Biochemist: The target is a plasmid stabilization system protein from Pasteurellaceae: MLKAFVISEQAKKDLSNIFDSVSDYTGSVTSAAKLREAFFDKFELIRLLPKTGKQRNDDTRETFCRHYRVVYREFDDRVEILTVIHSRRKYPQ

The starting nanobody, numbered sequentially along its chain, is: EVQLVESGGGLVQPGGSLRLSCAASGFPFRLYLMSWVRQAPGKGLEWVATIWLLGLAADYVDSVKGRFTISRDNAKKSLYLQMNSLRAEDTAVYYCARIDFLTMEIDYRGQGTLVTVSS

Predicted structure:
């Protein structure tokens, strides 16, 4: 059975800033829309398969969407997206 | 202009089945969670079901689990609700609703289609 899915207030702010920044920088709403699609598809997959992300030290997991790190936690009753952070490096860690 | 147009409502006997459709236009349908919500006579709005962007994840209010199936066709920009084993308490106006994924709130709702379950 699927757990509830939550986007934290911090993650909502992160995503809004990312989408606004991409739209402003590229001058293209199409580029921002493609990135939005990629994030929402990633979130649906995280909800379905929460254990596939790389485990971190603090009971959180991470995965990547384009050049952004998506940090989330699986609780007993829900999966929650905690923050979305622009990767400063394109290399694997 | 955003439009959500529901259809498929009608009169049906208890235990019957009905399939609701919602045609969406004027927005990138693929980028939105979509919901069915309903309003019974003299009652407030009740959430029924939500389907995610790829159509892989769906959520239902407990009272309809196992009886109702939400689905979407992103190529046709259409949302569906298959309703089986209908009961008198399912009588309501059913609305197609667009959900902003970031706020998780309804930001647009259609005019609705009436479903009456009666002997």
């Amino acid at each position: 059975m699927l757990k509830a899915f939550v986007i934290s207030e911090q993650a909502k702010k992160d995503l809004s800033n990312i989408f606004d920044s991409v739209s402003d920088y590229t001058g293209s709403v199409t580029s921002a829309a493609k990135l939005r699609e990629a994030f929402f598809d990633k979130f649906e997959l995280i909800r379905l398969l929460p254990k596939t992300g790389k485990q971190r030290n603090d009971d959180t997991r991470e995965t990547f969407c384009r050049h952004y790190r998506v940090v989330y936690r699986e609780f007993d009753d829900r999966v929650e997206i905690l923050t979305v952070i622009h990767s400063r490096r394109k290399y694997p860690q | 202009e955003v439009q959500l147009v529901e259809s498929g409502g009608g009169l049906v006997q208890p235990g019957g089945s009905l399939r609701l459709s919602c045609a969406a236009s004027g927005f990138p349908f693929r980028l939105y969670l979509m919901s069915w919500v309903r309003q019974a006579p003299g009652k407030g709005l009740e959430w029924v079901a939500t389907i995610w962007l790829l159509g892989l994840a769906a959520d239902y209010v407990d009272s309809v689990k196992g009886r109702f199936t939400i689905s979407r066709d992103n190529a046709k920009k259409s949302l569906y609700l298959q309703m089986n084993s209908l009961r008198a308490e399912d009588t309501a106006v059913y609305y197609c609703a667009r959900i902003d994924f970031l706020t998780m709130e309804i930001d647009y709702r259609g005019q609705g289609t009436l479903v009456t379950v009666s002997s």

Structural biologist: Every structure and binding outcome here is predicted, and none is measured.

Biochemist: Would Phe101Trp, in CDR3, be a step backward for this binder?

Structural biologist: No, the prediction is more like standing still. Phe101 rests against the target's Ile7, Phe40 and Phe43. Tryptophan gives up Phe43 but reaches Leu15, Phe19 and Arg36, so either aromatic side chain seems to suit this largely hydrophobic patch. The starting design remains the current lead.

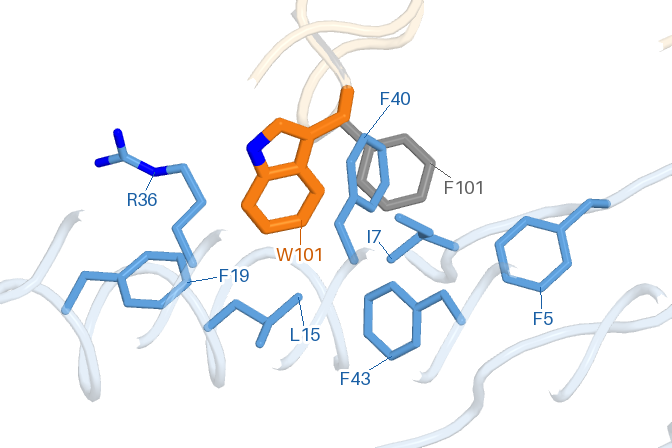
Phe101Trp, with the old side chain gray, the new one orange, and target residues including Ile7, Phe40 and Phe43 blue. Only one of the repeated predictions is pictured each time, with dashes for its possible hydrogen bonds; the description keeps to bonds found in a majority of the models.

Biochemist: What happens to binding if we go with Ala57Met, in CDR2?

Structural biologist: Predicted binding is roughly unchanged, so alanine stays. Both residues touch the target's Glu44 and hydrogen-bond to it through their backbone. Methionine also reaches target Leu2, Arg47 and Leu48, while binder Phe101 loses touch with target Ile7.

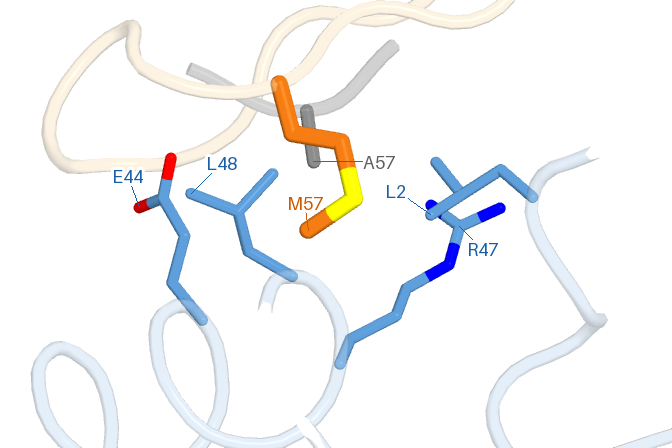
Ala57Met beside target Leu2, Glu44, Arg47 and Leu48.

Biochemist: Predict the direction in which Trp52Asp shifts affinity.

Structural biologist: Downward; affinity likely drops. This CDR2 tryptophan lies against the target's Phe5, Phe43, Glu44 and Arg47. The mutant has no reliable placement, but aspartate would remove a broad packing surface and could repel Glu44.

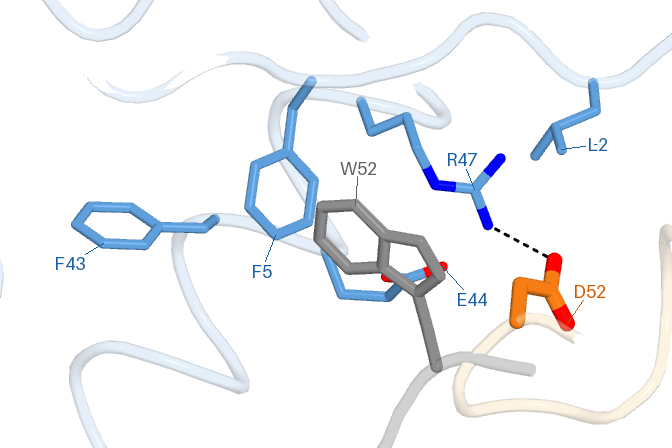
Trp52Asp with target Phe5, Phe43, Glu44 and Arg47.

Biochemist: Would Ala57His be a step backward?

Structural biologist: Yes, modelled binding worsens. Alanine sits close against the target's Glu44, and a rigid, polar ring may fit poorly there, though the mutant's position is too uncertain to tell.

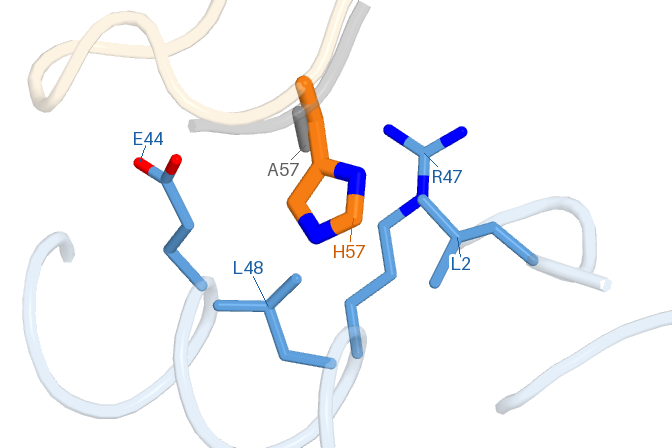
Ala57His near target Glu44, Arg47 and Leu48.

Biochemist: What happens with Leu54Tyr, also in CDR2?

Structural biologist: Binding is expected to weaken. Leu54 nestles against the target's Asp41 and Glu44, with a backbone hydrogen bond to the latter. Tyrosine may be too bulky, but its contacts can't be assigned with confidence.

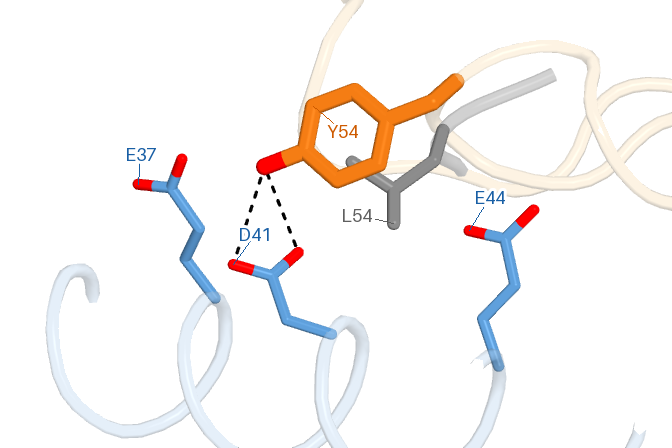
Leu54Tyr with target Glu37, Asp41 and Glu44.

Biochemist: Which way does Leu31Lys, in CDR1, shift affinity?

Structural biologist: Downward, by prediction. Leu31 leans on the target's Glu37, which already forms a salt bridge with binder Arg30. No dependable arrangement emerges for the mutant; perhaps leucine's packing is worth more than a second positive charge.

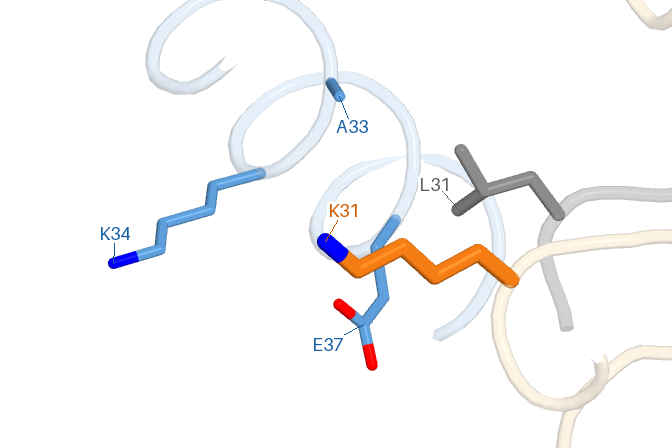
Leu31Lys beside target Ala33, Lys34 and Glu37.

Biochemist: Would Gly55Lys set the binder back?

Structural biologist: Yes, computed binding worsens. Gly55 only grazes the target's Glu44, and where lysine would sit is unclear. Glycine allows backbone angles that other residues resist, which this part of CDR2 may need.

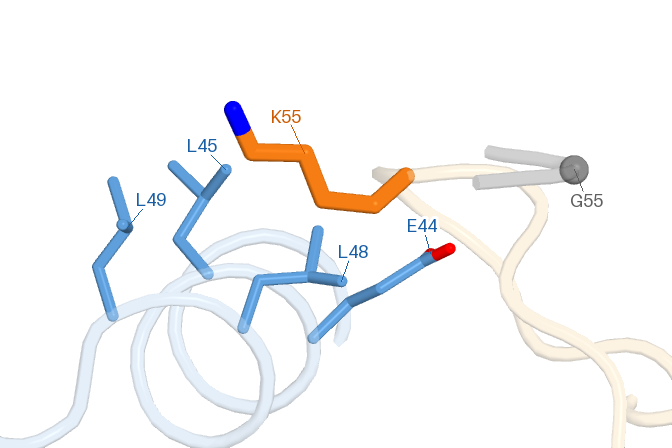
Gly55Lys overlaid on the lead's pose, near target Glu44, Leu45 and Leu48.

Biochemist: What happens to binding with Phe101Arg?

Structural biologist: It gets far weaker in the prediction. The mutant can't be placed reliably, but the likely cost is putting a charge where a ring lies against the target's hydrophobic Ile7, Phe40 and Phe43.

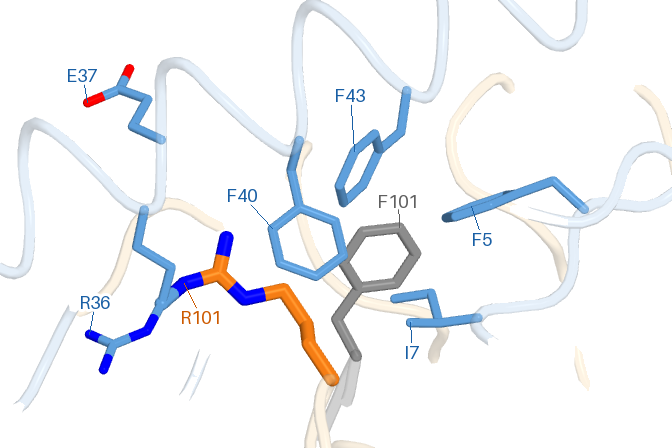
Phe101Arg among target Ile7, Phe40 and Phe43.

Biochemist: Predict how Tyr32Gly, in CDR1, shifts affinity.

Structural biologist: In neither direction; predicted affinity is about the same. Neither residue makes a consistent contact with the target, which may be why the ring is dispensable. The current lead keeps its tyrosine.

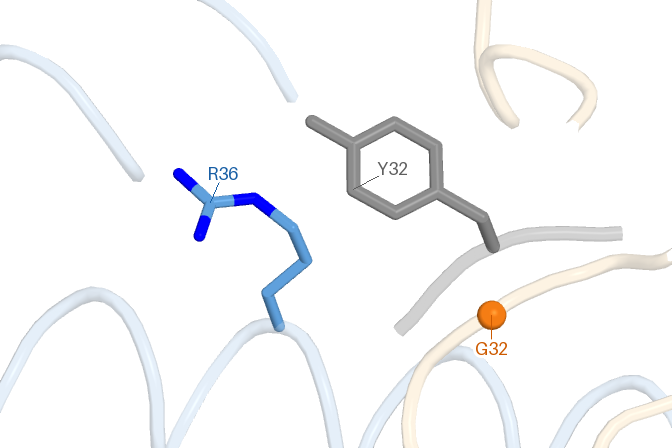
Tyr32Gly with target Arg36.

Biochemist: Would Ala57Val be a step backward?

Structural biologist: No, a large predicted step forward, and this mutant becomes the current lead. Valine keeps alanine's contacts with target Glu44 and adds Leu2, Arg47 and Leu48. Binder Leu56 also settles against target Glu44, while binder Phe101 loses target Ile7.

Methionine reaches the same residues without benefit, so those contacts alone don't explain the gain. Possibly a compact, branched side chain fills the space with less flexibility than methionine and less bulk than histidine.

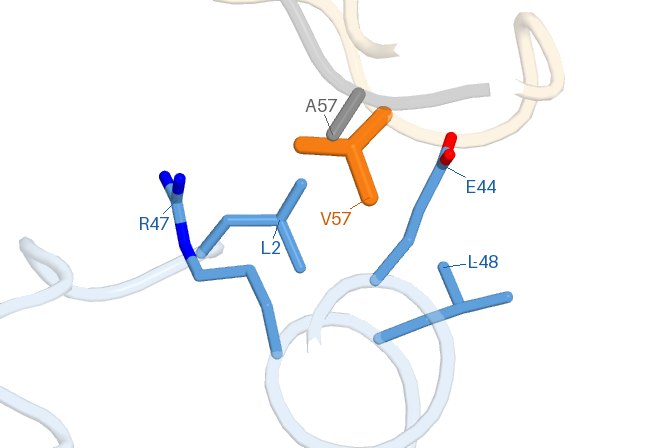
Ala57Val beside target Leu2, Glu44, Arg47 and Leu48.

Biochemist: What happens if we add Leu54Lys?

Structural biologist: Predicted binding gets weaker. Lysine forms a salt bridge with target Asp41 and keeps the backbone bond to Glu44, but loses leucine's packing against that glutamate. Binder Arg30 also loses its own bridge to Asp41, so one charge pair seems merely to replace another.

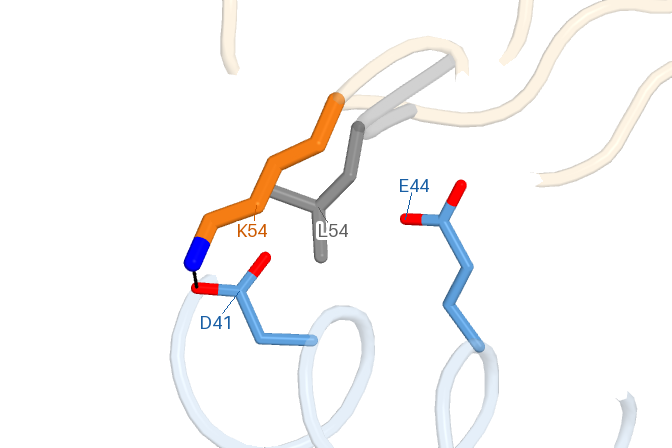
Leu54Lys with target Asp41 and Glu44.

Biochemist: And in which direction does Leu54Arg move affinity?

Structural biologist: Sharply downward, as modelled. Arginine likewise pairs with target Asp41 as binder Arg30 lets go. It still touches target Glu44, but binder residues 53 and 54 both lose their backbone hydrogen bonds to it, which may explain why it fares worse than lysine.

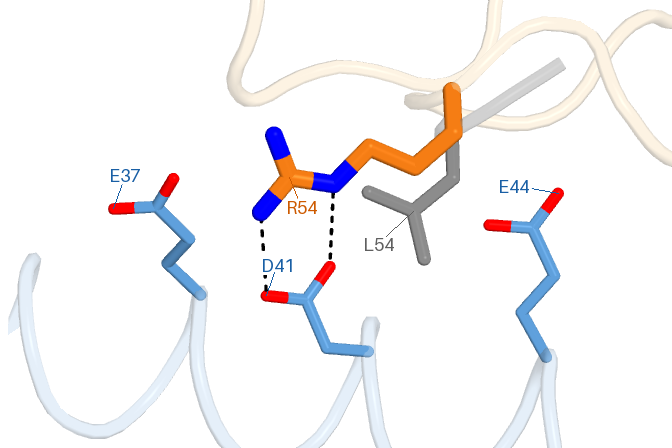
Leu54Arg with target Glu37, Asp41 and Glu44.

Biochemist: Would Leu53Met, next door in CDR2, be a step backward?

Structural biologist: No, a step forward in predicted binding, and it joins Val57 in the current lead. Like leucine, methionine lies against target Phe40 and bonds to Glu44 through its backbone. Binder Phe101 regains target Ile7, so the more pliable side chain may let neighboring groups settle better.

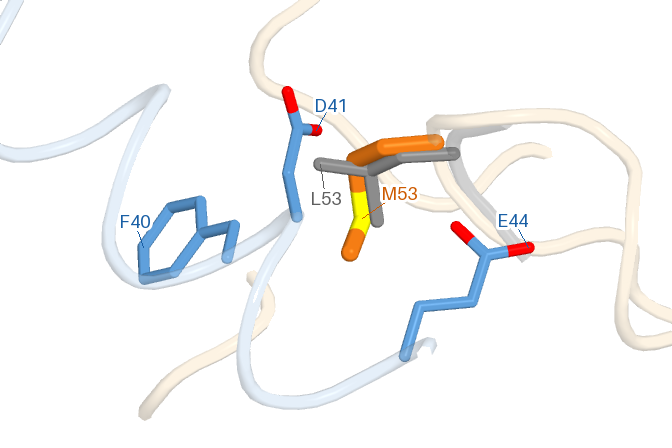
Leu53Met beside target Phe40, Asp41 and Glu44.

Biochemist: What happens if we go with Met104Arg, in CDR3?

Structural biologist: Computed binding improves, and the current lead takes this substitution too. Methionine has no lasting contact with the target, whereas arginine hydrogen-bonds to the backbone of Phe5, on a target strand. That added anchor plausibly outweighs the lost packing between binder Leu56 and target Glu44.

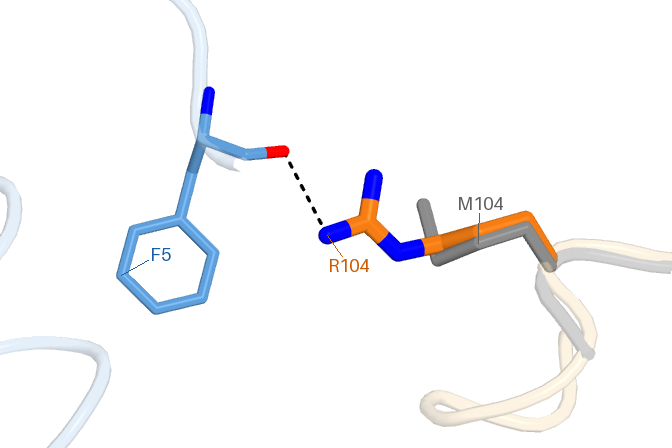
Met104Arg with target Phe5.

Biochemist: Predict the direction for Leu54His.

Structural biologist: Downward; affinity is expected to drop steeply. In the current lead, Leu54 touches target Asp41, Glu44 and Leu45 and keeps its backbone bond to Glu44. Histidine gives no trustworthy pose, and its polar ring is probably a poor match for leucine's shape.

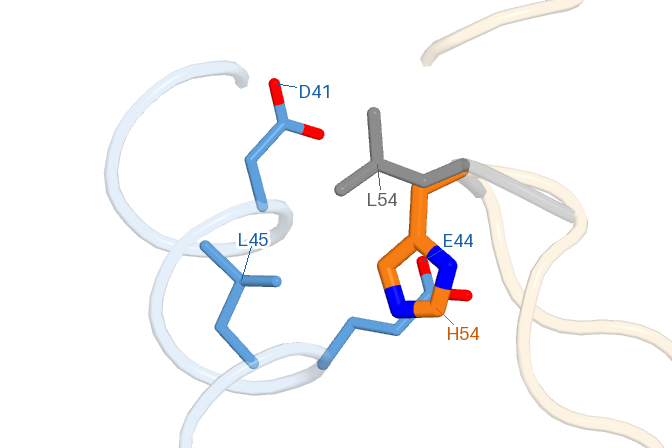
Leu54His overlaid on the lead's pose, with target Asp41, Glu44 and Leu45.

Biochemist: Would Leu54Arg be a step backward on this newer lead?

Structural biologist: Yes, predicted binding again worsens greatly. This time it is unclear what replaces leucine's contacts along the target helix, but the binder's Met53 and Arg104 evidently don't make arginine tolerable here.

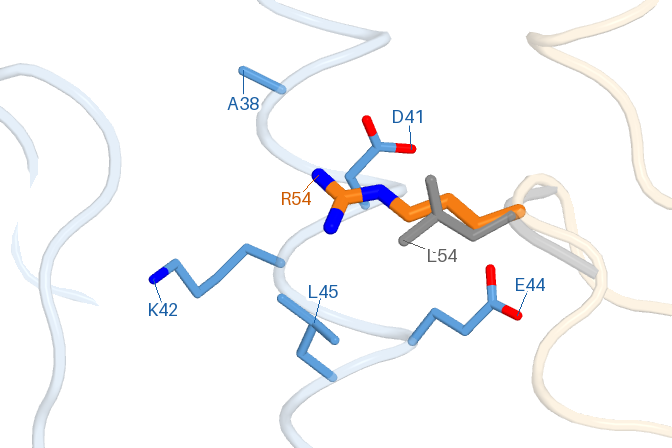
Leu54Arg overlaid on the lead's pose, near target Asp41, Lys42, Glu44 and Leu45.

Biochemist: What happens to binding with Phe101Val?

Structural biologist: It is predicted to get much weaker. Phe101 now spans the target's Phe5, Ile7, Phe40 and Phe43, while valine reaches only Phe40. With tryptophan tolerated and arginine not, the site appears to need both size and hydrophobicity.

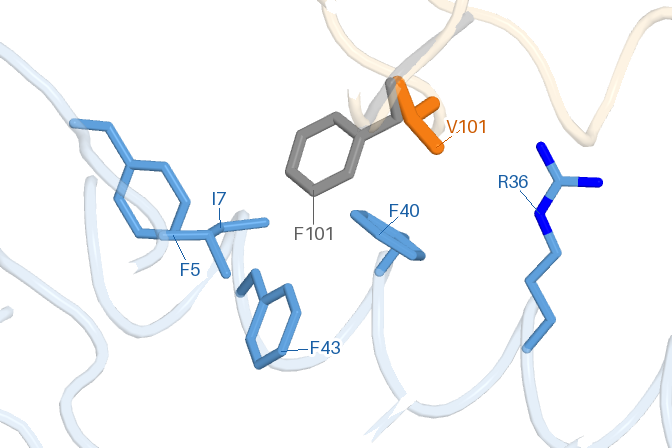
Phe101Val among target Phe5, Ile7, Phe40 and Phe43.

Biochemist: Which way does Leu54Tyr shift the current lead's affinity?

Structural biologist: Far downward, by prediction. Leucine's fit against target Asp41, Glu44 and Leu45 gives way to an uncertain arrangement. Every replacement tried here fares worse, suggesting that rings and long, charged side chains both disturb this spot.

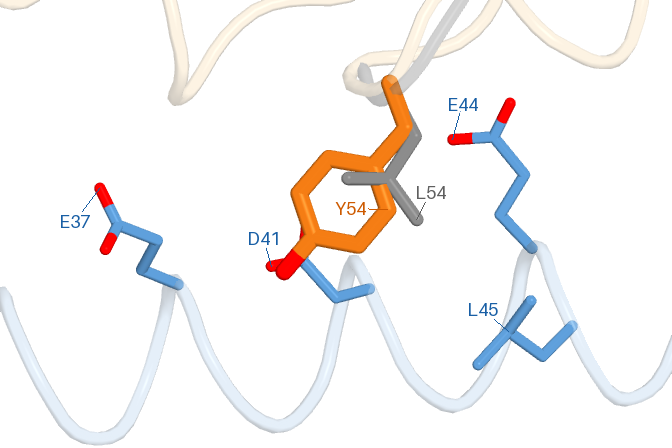
Leu54Tyr overlaid on the lead's pose, with target Glu37, Asp41, Glu44 and Leu45.

Biochemist: Which design comes out best overall?

Structural biologist: The one carrying Leu53Met, Ala57Val and Met104Arg, predicted to bind far better than the start: EVQLVESGGGLVQPGGSLRLSCAASGFPFRLYLMSWVRQAPGKGLEWVATIWMLGLVADYVDSVKGRFTISRDNAKKSLYLQMNSLRAEDTAVYYCARIDFLTREIDYRGQGTLVTVSS

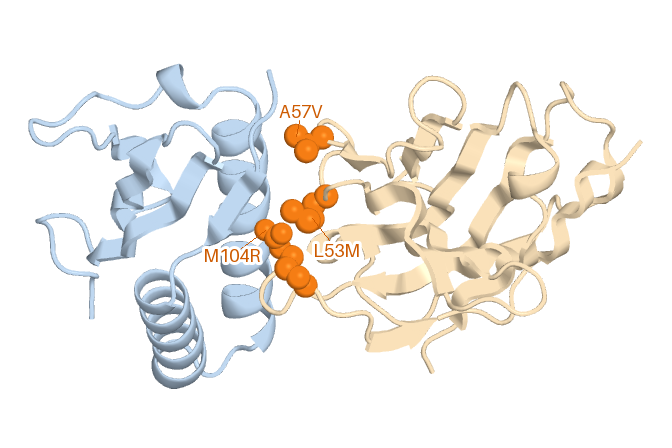
The whole final complex, with the target pale blue, the binder pale orange, and side chains that differ from the start as orange spheres.

Biochemist: So what does this target want from a binder?

Structural biologist: The predictions favor a CDR2 whose backbone, from residue 53 through 57, hydrogen-bonds to Glu44 on the target's helix. In that loop they prefer a broad aromatic Trp52, flexible Met53, aliphatic Leu54, tiny Gly55 and compact, branched Val57. In CDR3 they favor a large aromatic at 101 for the patch around target Phe40, and Arg104 reaching the backbone of target Phe5. Modelled salt bridges complete the interface, from binder Arg30 to target Glu37 and Asp41 and from binder Asp59 to target Arg47, though no mutant tests those positions directly.

They disfavor a small or charged residue at binder position 101, aspartate at 52, histidine at 57, lysine at 31 or 55, and rings or positive charges at 54. A nearby acid on the target is not reason enough to trade packing for charge.